The target is a DUF2190 domain-containing protein.

Target sequence: MTTIIASTLQDVLFSGEDPLAPAHGRHLLAAAQVGDKVRLNKIYAGAKVHHARLVNGALGASTTVSLGYEYADGSGGDPVAFFNAQATNAAGANTSVAAPVVIPKDAYIVATIGGGAASGQIDSVLLYEPRGI

Starting binder: MDRRDDSERRREAVEYFLEELERIKAENGDEEAADELFEKFTEYWKRLARSGSLSSEENEELWEEFLDMYEEVLIALRKSS

Here is the predicted structure of the unmutated complex.
């Protein structure tokens, strides 16, 4: 299991007066192994996430991607909050169906690899309110 | 102030972004070009949001419309590779 830091990790700059903002994360997977995690963005405590979108290339036979969050302090999270083992063997785009969630602590948006070794592009877009609480 | 004129200007600007995304898809362009449009759309959105001309509902609709087309472009490019 390896934690991969996406180049987009620090890209979330919306705060304060922005009522609804995107957090766009992306990473090009290169033979990522089952159980590997990609930290795509950092979201700050109190953000209310309305939904998440996952866009993937064909990552490999039997591959899946889960999308969720893990608290930056290591105290927990929900790594499947938005997608639980979404099939990624073919290129696709999906939008989460879960109810909006307020993230109570600073958290990483995390993609977790399942099913098989994964190579190809992934993108996540969260639409969130920076001051949801 | 004439809110109909502002709405028409916004629609025209959004259609510009959507047409550019369709061009990238049709010409089998690359994801870097689509990402540059995402950045430009974000800058346009910042001006609208900060000027106070967007309601919360309009803000959400603006992003959903752009993201739907953006995702279609990404999928098309990834399938052709």
């Amino acid at each position: 299991m390896t934690t991969i830091i996406a180049s987009t990790l620090q890209d979330v700059l919306f705060s304060g007066e922005d009522p609804l903002a995107p957090a766009h994360g992306r990473h090009l997977l290169a033979a990522a192994q089952v159980g590997d995690k990609v930290r795509l963005n950092k979201i700050y405590a109190g953000a209310k996430v309305h939904h998440a979108r996952l866009v993937n290339g064909a990552l490999g036979a039997s591959t899946t991607v889960s999308l969720g969050y893990e608290y930056a302090d290591g105290s927990g999270g929900d790594p499947v909050a938005f997608f639980n083992a979404q099939a990624t063997n073919a290129a696709g785009a999906n939008t989460s169906v879960a109810a909006p969630v307020v993230i109570p602590k600073d958290a990483y948006i995390v993609a977790t690899i399942g099913g098989g070794a994964a190579s190809g592009q992934i993108d996540s877009v969260l639409l969130y309110e920076p001051r949801g609480i | 102030m004439d809110r109909r004129d502002d709405s028409e200007r916004r629609r025209e600007a959004v259609e510009y972004f959507l047409e550019e995304l369709e061009r990238i898809k049709a010409e089998n362009g690359d994801e870097e070009a689509a990402d540059e449009l995402f950045e430009k759309f974000t800058e346009y959105w910042k001006r609208l949001a900060r000027s106070g001309s967007l309601s919360s509902e309009e803000n959400e609709e603006l992003w959903e419309e752009f993201l739907d087309m953006y995702e279609e472009v990404l999928i098309a490019l990834r399938k052709s590779s």

Every structure and effect on binding described here is computationally predicted rather than measured.

## Variant 1

F38I+R50W makes predicted binding much weaker than in the starting design, our first incumbent. There, the binder's second helix rests Phe38 on target Pro22 and His24 and pairs Arg50 with target Asp18. The mutations remove both the aromatic ring and the charge. Either loss could matter, but the variant has no reliable pose to inspect.

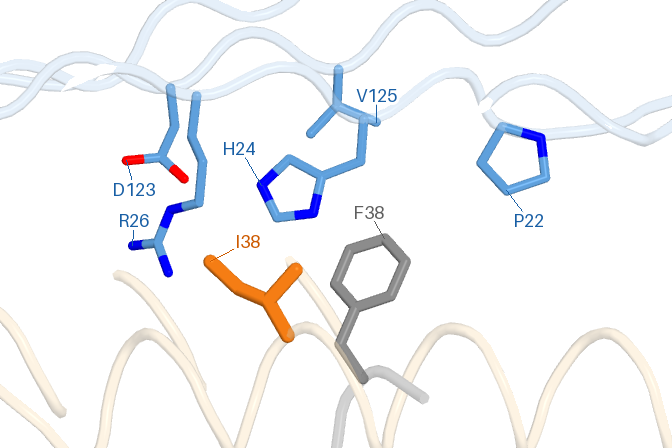
F38I overlaid on the earlier pose near target Pro22 and His24, with the old side chain gray, the new one orange and target residues blue. Here and below, any dashes link polar atoms that lie close in one sampled model; the text counts only contacts that most of the models share.

## Variant 2

N59D+E64N+Y70L is expected to reduce affinity sharply, and the complex cannot be modelled with confidence. On the binder's third helix, Asn59 and Glu64 only graze the target, whereas Tyr70 lies against target His24. Losing that ring is the obvious suspect, although aspartate and asparagine are also poor helix formers.

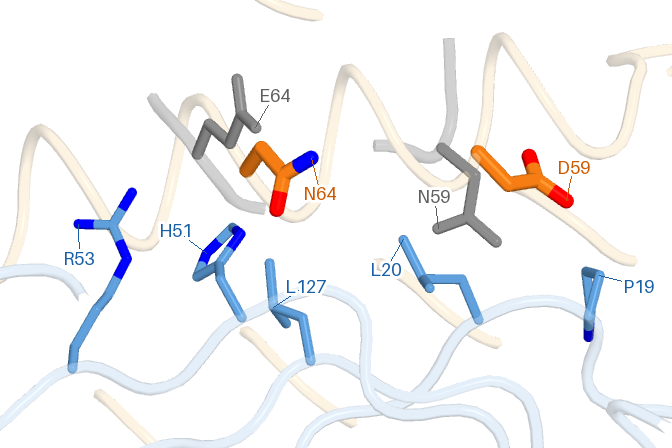
E64N and N59D overlaid on the earlier pose, near target Pro19, Leu20, His51, Arg53 and Leu127.

## Variant 3

With F38Y+I75R, predicted binding is far weaker and the placement uncertain. Tyrosine adds a hydroxyl to the binder ring that sits on target Pro22 and His24, while arginine puts a charge where binder Ile75 meets target Ala93. Both may bring polar groups into places that cannot satisfy them.

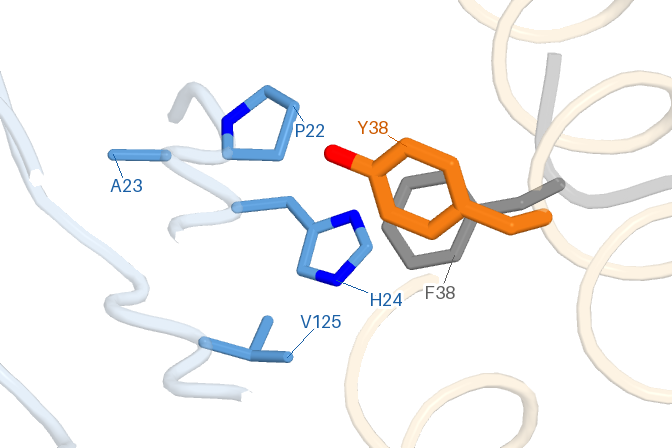
F38Y beside target Pro22, Ala23, His24 and Val125.

## Variant 4

E64A+E71Q+I75L is expected to enhance affinity greatly, and becomes the incumbent. Binder Ile75 reached only target Ala93, but leucine, branching farther from the backbone, spreads across Ala91, Gly92 and Ala93. Binder Gln71 replaces the glutamate's salt bridge to target Arg53 with a hydrogen bond and packing, giving up Val55 but keeping Ala93. Binder Ala64, like the glutamate before it, hardly touches the target.

Elsewhere, binder Lys46, Ala49 and Asn59 settle against target Asp18, Pro19 and Leu20, respectively. I suspect a closer overall fit, with binder Asp68 sufficing as the charged partner of target Arg53, but the three mutations have to share the credit.

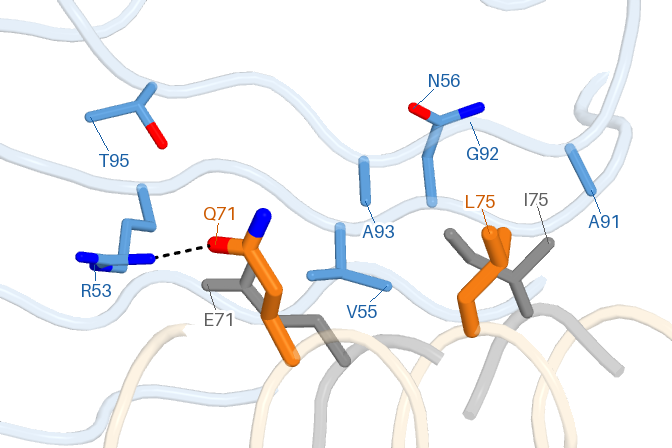
E71Q and I75L with target Arg53, Val55, Ala91, Gly92 and Ala93.

## Variant 5

Predicted binding is much weaker for S56M+W63F+R78I. Binder Met56 gains contact with target Pro19 and Leu20, and Phe63 keeps the tryptophan's partners with a smaller ring. Binder Ile78, however, cannot maintain the arginine's salt bridge to target Asp123, and the bridge from binder Glu31 to target Arg26 also disappears. The added packing apparently cannot compensate, even though Arg78's positive charge no longer sits near target Arg26.

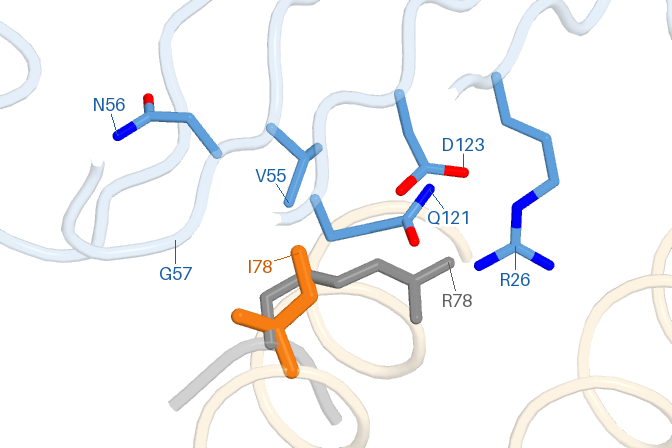
R78I among target Arg26, Val55, Asn56, Gln121 and Asp123.

## Variant 6

E31Y+Y70F+K79R is expected to reduce affinity substantially. Binder Tyr31 trades the salt bridge with target Arg26 for a hydrogen bond to Asp123. Binder Phe70 still lies on target His24 and reaches Val125, but lacks the hydroxyl that bonded to the histidine. Binder Arg79 only brushes target Ala91, where lysine packed, and Leu75 slips off target Ala93. The lost polar pairings are a plausible cause.

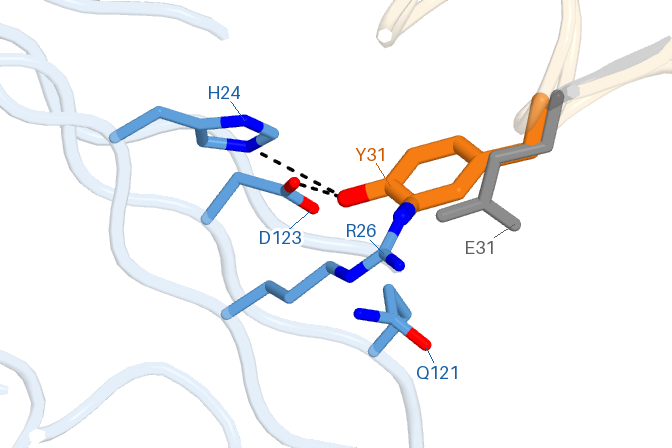
E31Y near target His24, Arg26, Gln121 and Asp123.

## Variant 7

For F38W+W63L+L67M, predicted binding is again far weaker. All three binder positions keep their partners: Trp38 even adds target Ala23, Leu63 adds Ala21, and Met67 makes a backbone hydrogen bond to Arg53. The contacts do not really explain this result. Resizing the central side chains may disturb the fit, since binder Thr42, Lys46 and Asn59 lose packing on target Pro22, Asp18 and Leu20.

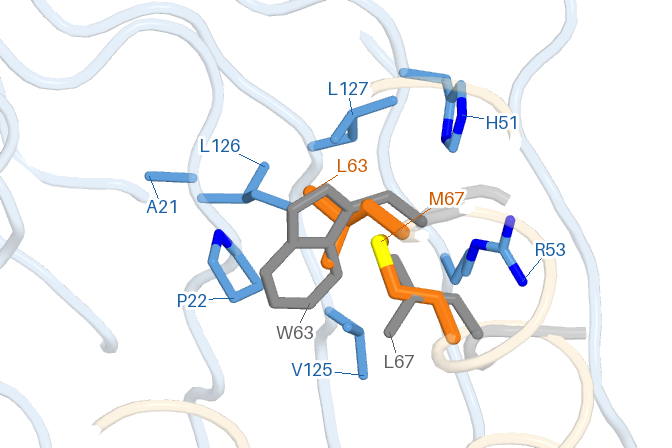
L67M and W63L with target Ala21, Pro22, Arg53, Val125 and Leu127.

## Variant 8

K46F+L67E+R78T is expected to reduce affinity heavily, leaving no dependable model of the complex. In the incumbent, Leu67 sits on target Arg53, Val125 and Leu127. Glutamate might pair with the arginine, but would bring a charge against the two hydrophobic residues. The binder also loses Arg78's bridge to target Asp123 and the lysine lying along target Phe14 and Asp18.

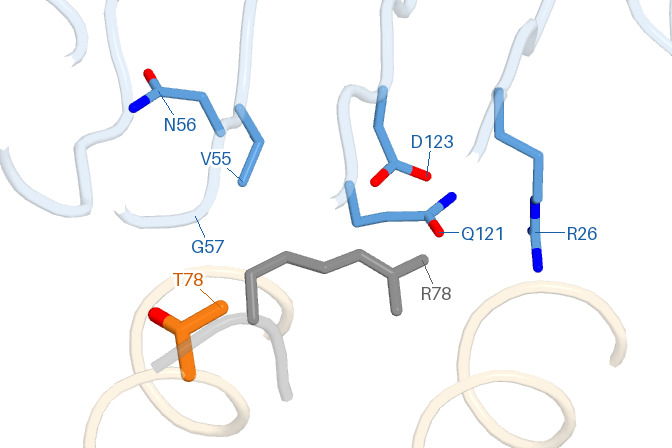
R78T overlaid on the earlier pose, near target Arg26, Asn56, Gln121 and Asp123.

## Variant 9

A49D+E60G+L67T gives much weaker predicted binding and an uncertain pose. Aspartate places a charge where binder Ala49 touches target Pro19, glycine removes Glu60's hydrogen bond to target His50, and threonine offers less hydrophobic surface to target Val125 and Leu127. All three also tend to destabilize helices, so the binder's own fold may suffer.

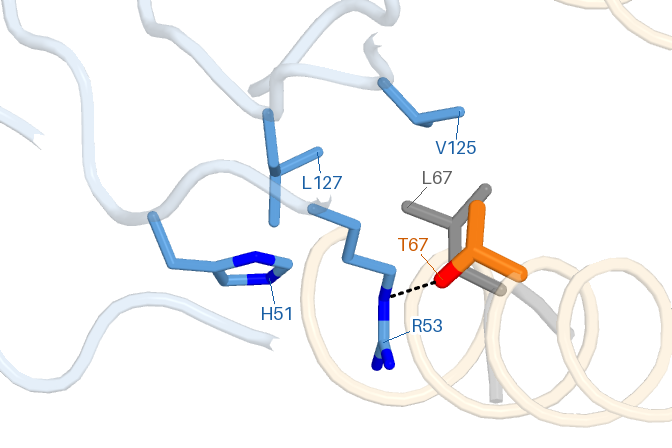
L67T facing target His51, Arg53, Val125 and Leu127.

## Variant 10

With K46R+R78I, expected affinity falls a long way, and no convincing pose emerges. Binder position 46 keeps its charge beside target Asp18, so the removal of Arg78's salt bridge to target Asp123 looks the likelier cause. Variants 5 and 8 agree, though none changes that arginine alone.

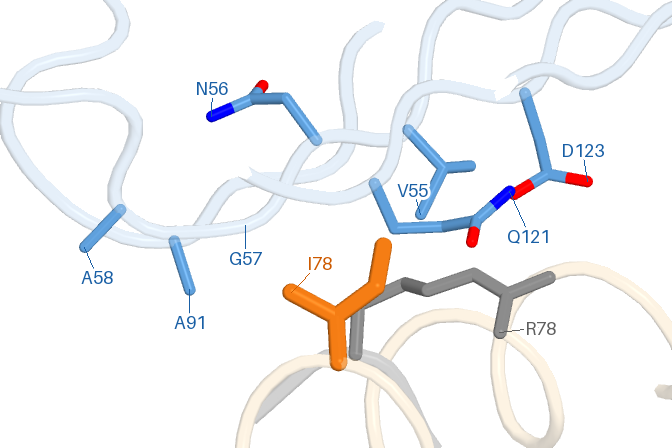
R78I near target Val55, Asn56, Gln121 and Asp123.

## Variant 11

E31Q+L67F weakens predicted binding greatly. Binder Gln31 still leans on target Arg26 but cannot form a salt bridge. Binder Phe67 keeps target Arg53 and Val125 yet misses Leu127. Farther along, Tyr70 loses its hydrogen bond to target His24, and Leu74 and Lys79 lose packing on target His24 and Ala91, as though the larger ring has nudged the helix.

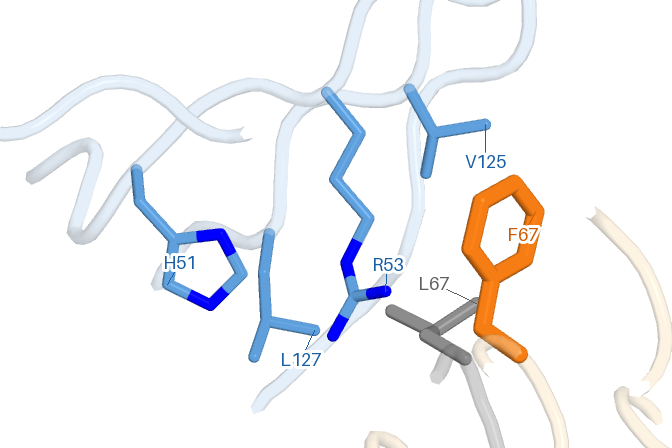
L67F with target His51, Arg53, Val125 and Leu127.

## Variant 12

Predicted binding is far weaker with E60S+L75K, whose position on the target is unresolved. Serine is probably too short to reach target His50 as binder Glu60 does. Lysine replaces the leucine covering target Ala91, Gly92 and Ala93, a stretch with no charged side chain to receive it, recalling the arginine in variant 3.

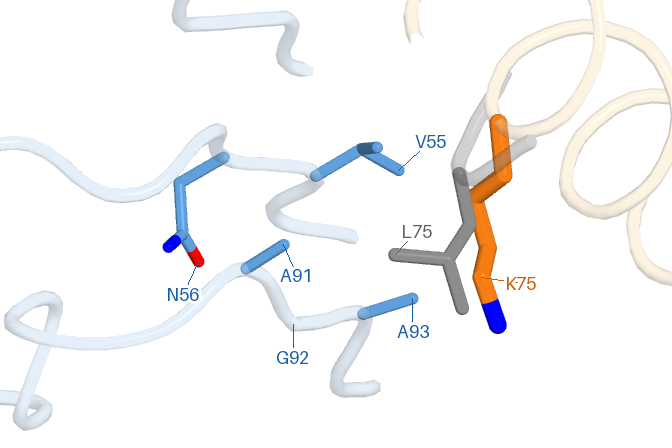
L75K beside target Ala91, Gly92 and Ala93.

## Variant 13

F38Y+L67A is expected to reduce affinity severely, with no trustworthy pose. Alanine would leave a gap where binder Leu67 covers target Val125 and Leu127. Tyrosine at binder position 38 has now accompanied a large loss twice, but each time alongside another drastic change, so the cost of its hydroxyl remains unclear.

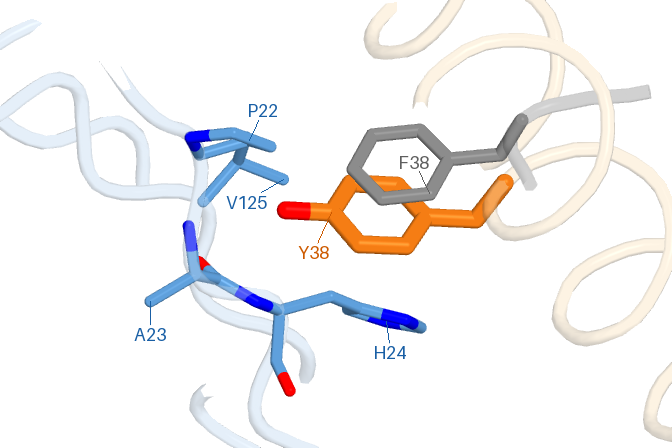
F38Y next to target Pro22, Ala23, His24 and Val125.

## Variant 14

A64N+D68E+L74Y makes predicted binding much weaker and the docking uncertain. Binder Leu74 fits among target His24, Val55 and Asp123, where tyrosine may be too bulky. Glu68 keeps the charge that pairs with target Arg53 but alters its reach, and Asn64 replaces a good helix former at a position with little target contact.

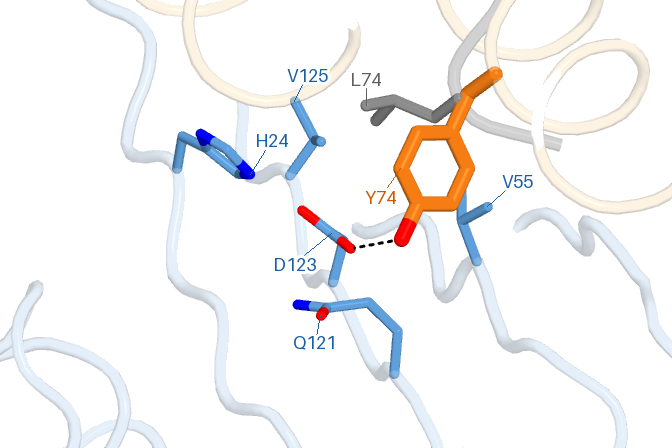
L74Y among target His24, Val55, Asp123 and Val125.

## Variant 15

For N59P+L75E, the expected reduction in affinity is large, and the model settles on no clear arrangement. Proline could distort the binder's third helix where Asn59 meets target Leu20. Glutamate sets a negative charge against target Ala91, Gly92 and Ala93. Taken with the lysine and arginine variants, this suggests that neither charge suits that patch.

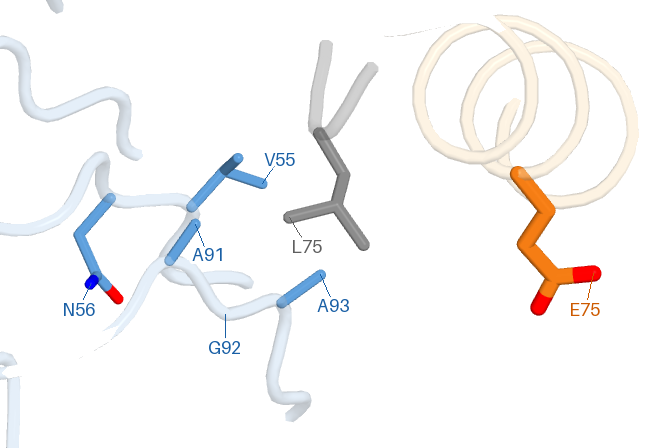
L75E overlaid on the earlier pose, beside target Ala91, Gly92 and Ala93.

## Variant 16

F38H+N59L+W63D yields far weaker predicted binding, again without a credible pose. Binder Trp63 spans target Leu20, Pro22 and Leu127, a broad hydrophobic surface that a small, charged aspartate is ill suited to cover. Histidine also makes the binder's other ring on target Pro22 more polar. Any benefit from Leu59 beside target Leu20 is hidden.

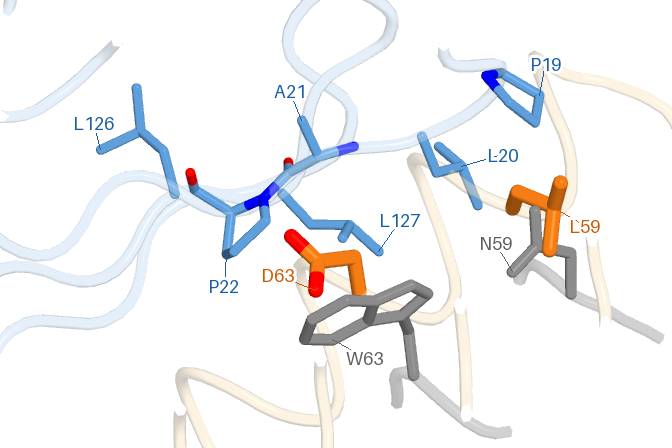
W63D and N59L overlaid on the earlier pose, near target Leu20, Pro22 and Leu127.

## Variant 17

F38H+E60A+L67I is expected to reduce affinity markedly, and the binding geometry is unreliable. Histidine again replaces binder Phe38, and Ala60 cannot hydrogen-bond to target His50. Isoleucine preserves the size and hydrophobicity of binder Leu67, but its branching close to the backbone may fit target Val125 and Leu127 less well. These effects cannot be separated.

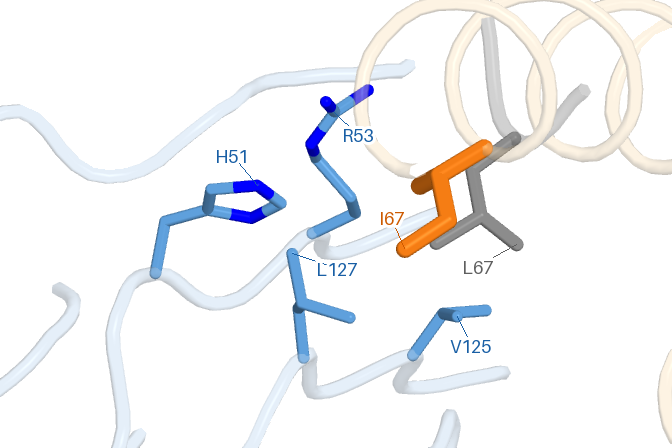
L67I against target His51, Arg53, Val125 and Leu127.

## Variant 18

With E60N+D68Y, predicted binding is weaker, though the drop is smaller than in the preceding variants. Binder Asn60 gives up the hydrogen bond to target His50 and merely skims Leu20. Binder Tyr68 loses the salt bridge to target Arg53 and scarcely touches it. The likely problem is that both positions surrender an interaction and gain almost nothing.

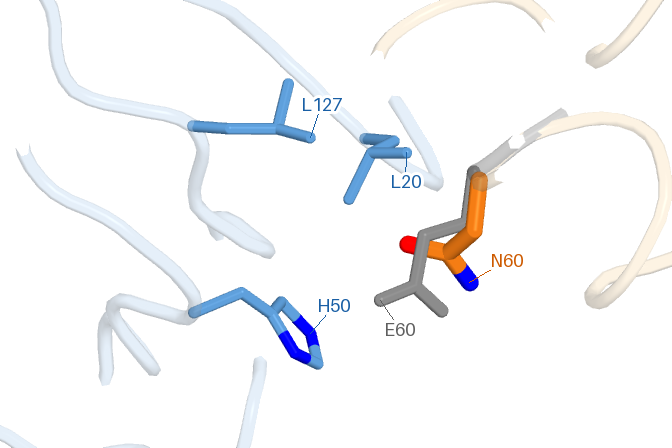
E60N near target Leu20, His50 and Leu127.

## Variant 19

W45M+E60I is expected to enhance affinity, and becomes the incumbent. Binder Ile60 also gives up the hydrogen bond to target His50, but packs against both that ring and Leu20. The bond thus seems dispensable when hydrophobic bulk fills the space, which glycine, serine, alanine and asparagine would do poorly. Neither Trp45 nor Met45 holds a steady target contact, so I favor Ile60 as the explanation, although an indirect effect of Met45 cannot be excluded.

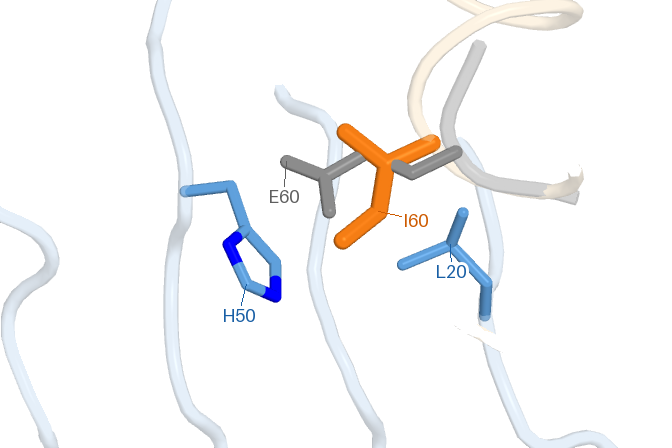
E60I with target Leu20 and His50.

## What the target wants

The best design is variant 19, carrying W45M+E60I+E64A+E71Q+I75L. Its interface is modelled with confidence, and its predicted binding is far stronger than the starting binder's.

Final binder: MDRRDDSERRREAVEYFLEELERIKAENGDEEAADELFEKFTEYMKRLARSGSLSSEENIELWAEFLDMYQEVLLALRKSS

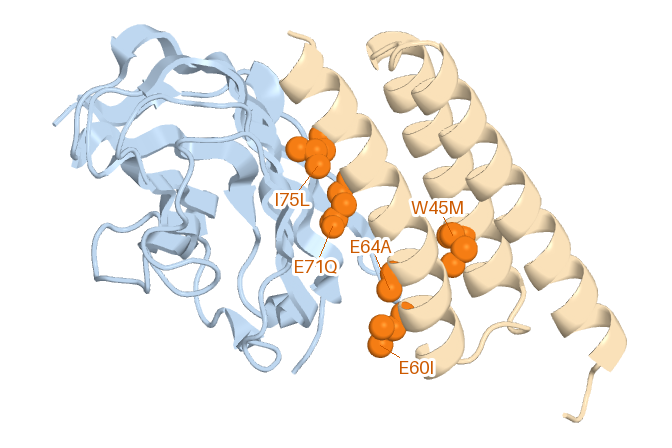
The final complex, with the target pale blue, the binder pale orange and side chains that differ from the start as orange spheres.

The predictions favor a hydrophobic center of well-matched shapes, with the caveat that every variant combines mutations. Binder Phe38 covers target Pro22 and His24, Trp63 covers Leu20, Pro22 and Leu127, and Leu67 covers Val125, Leu127 and Arg53. Binder Tyr70 supplies a ring and a hydrogen bond for target His24, with Leu74 alongside on His24, Val55 and Asp123. Every variant altering these binder positions has much weaker predicted binding, even with conservative replacements.

Around that center, the models favor complementary charges: binder Glu31 and Asp35 for target Arg26, binder Arg50 for target Asp18, binder Asp68 for target Arg53, and binder Arg78 for target Asp123. Not every charge needs keeping, since neutral Gln71 serves beside target Arg53 and little Ala64 suffices nearby.

At the edges, the predictions favor aliphatic side chains: binder Leu75 across target Ala91, Gly92 and Ala93, and binder Ile60 against target Leu20 and His50. They argue against a charge at binder position 75, a small side chain at 60, helix-breaking residues, and giving up the salt bridges to target Arg26 or Asp123 in exchange for extra packing.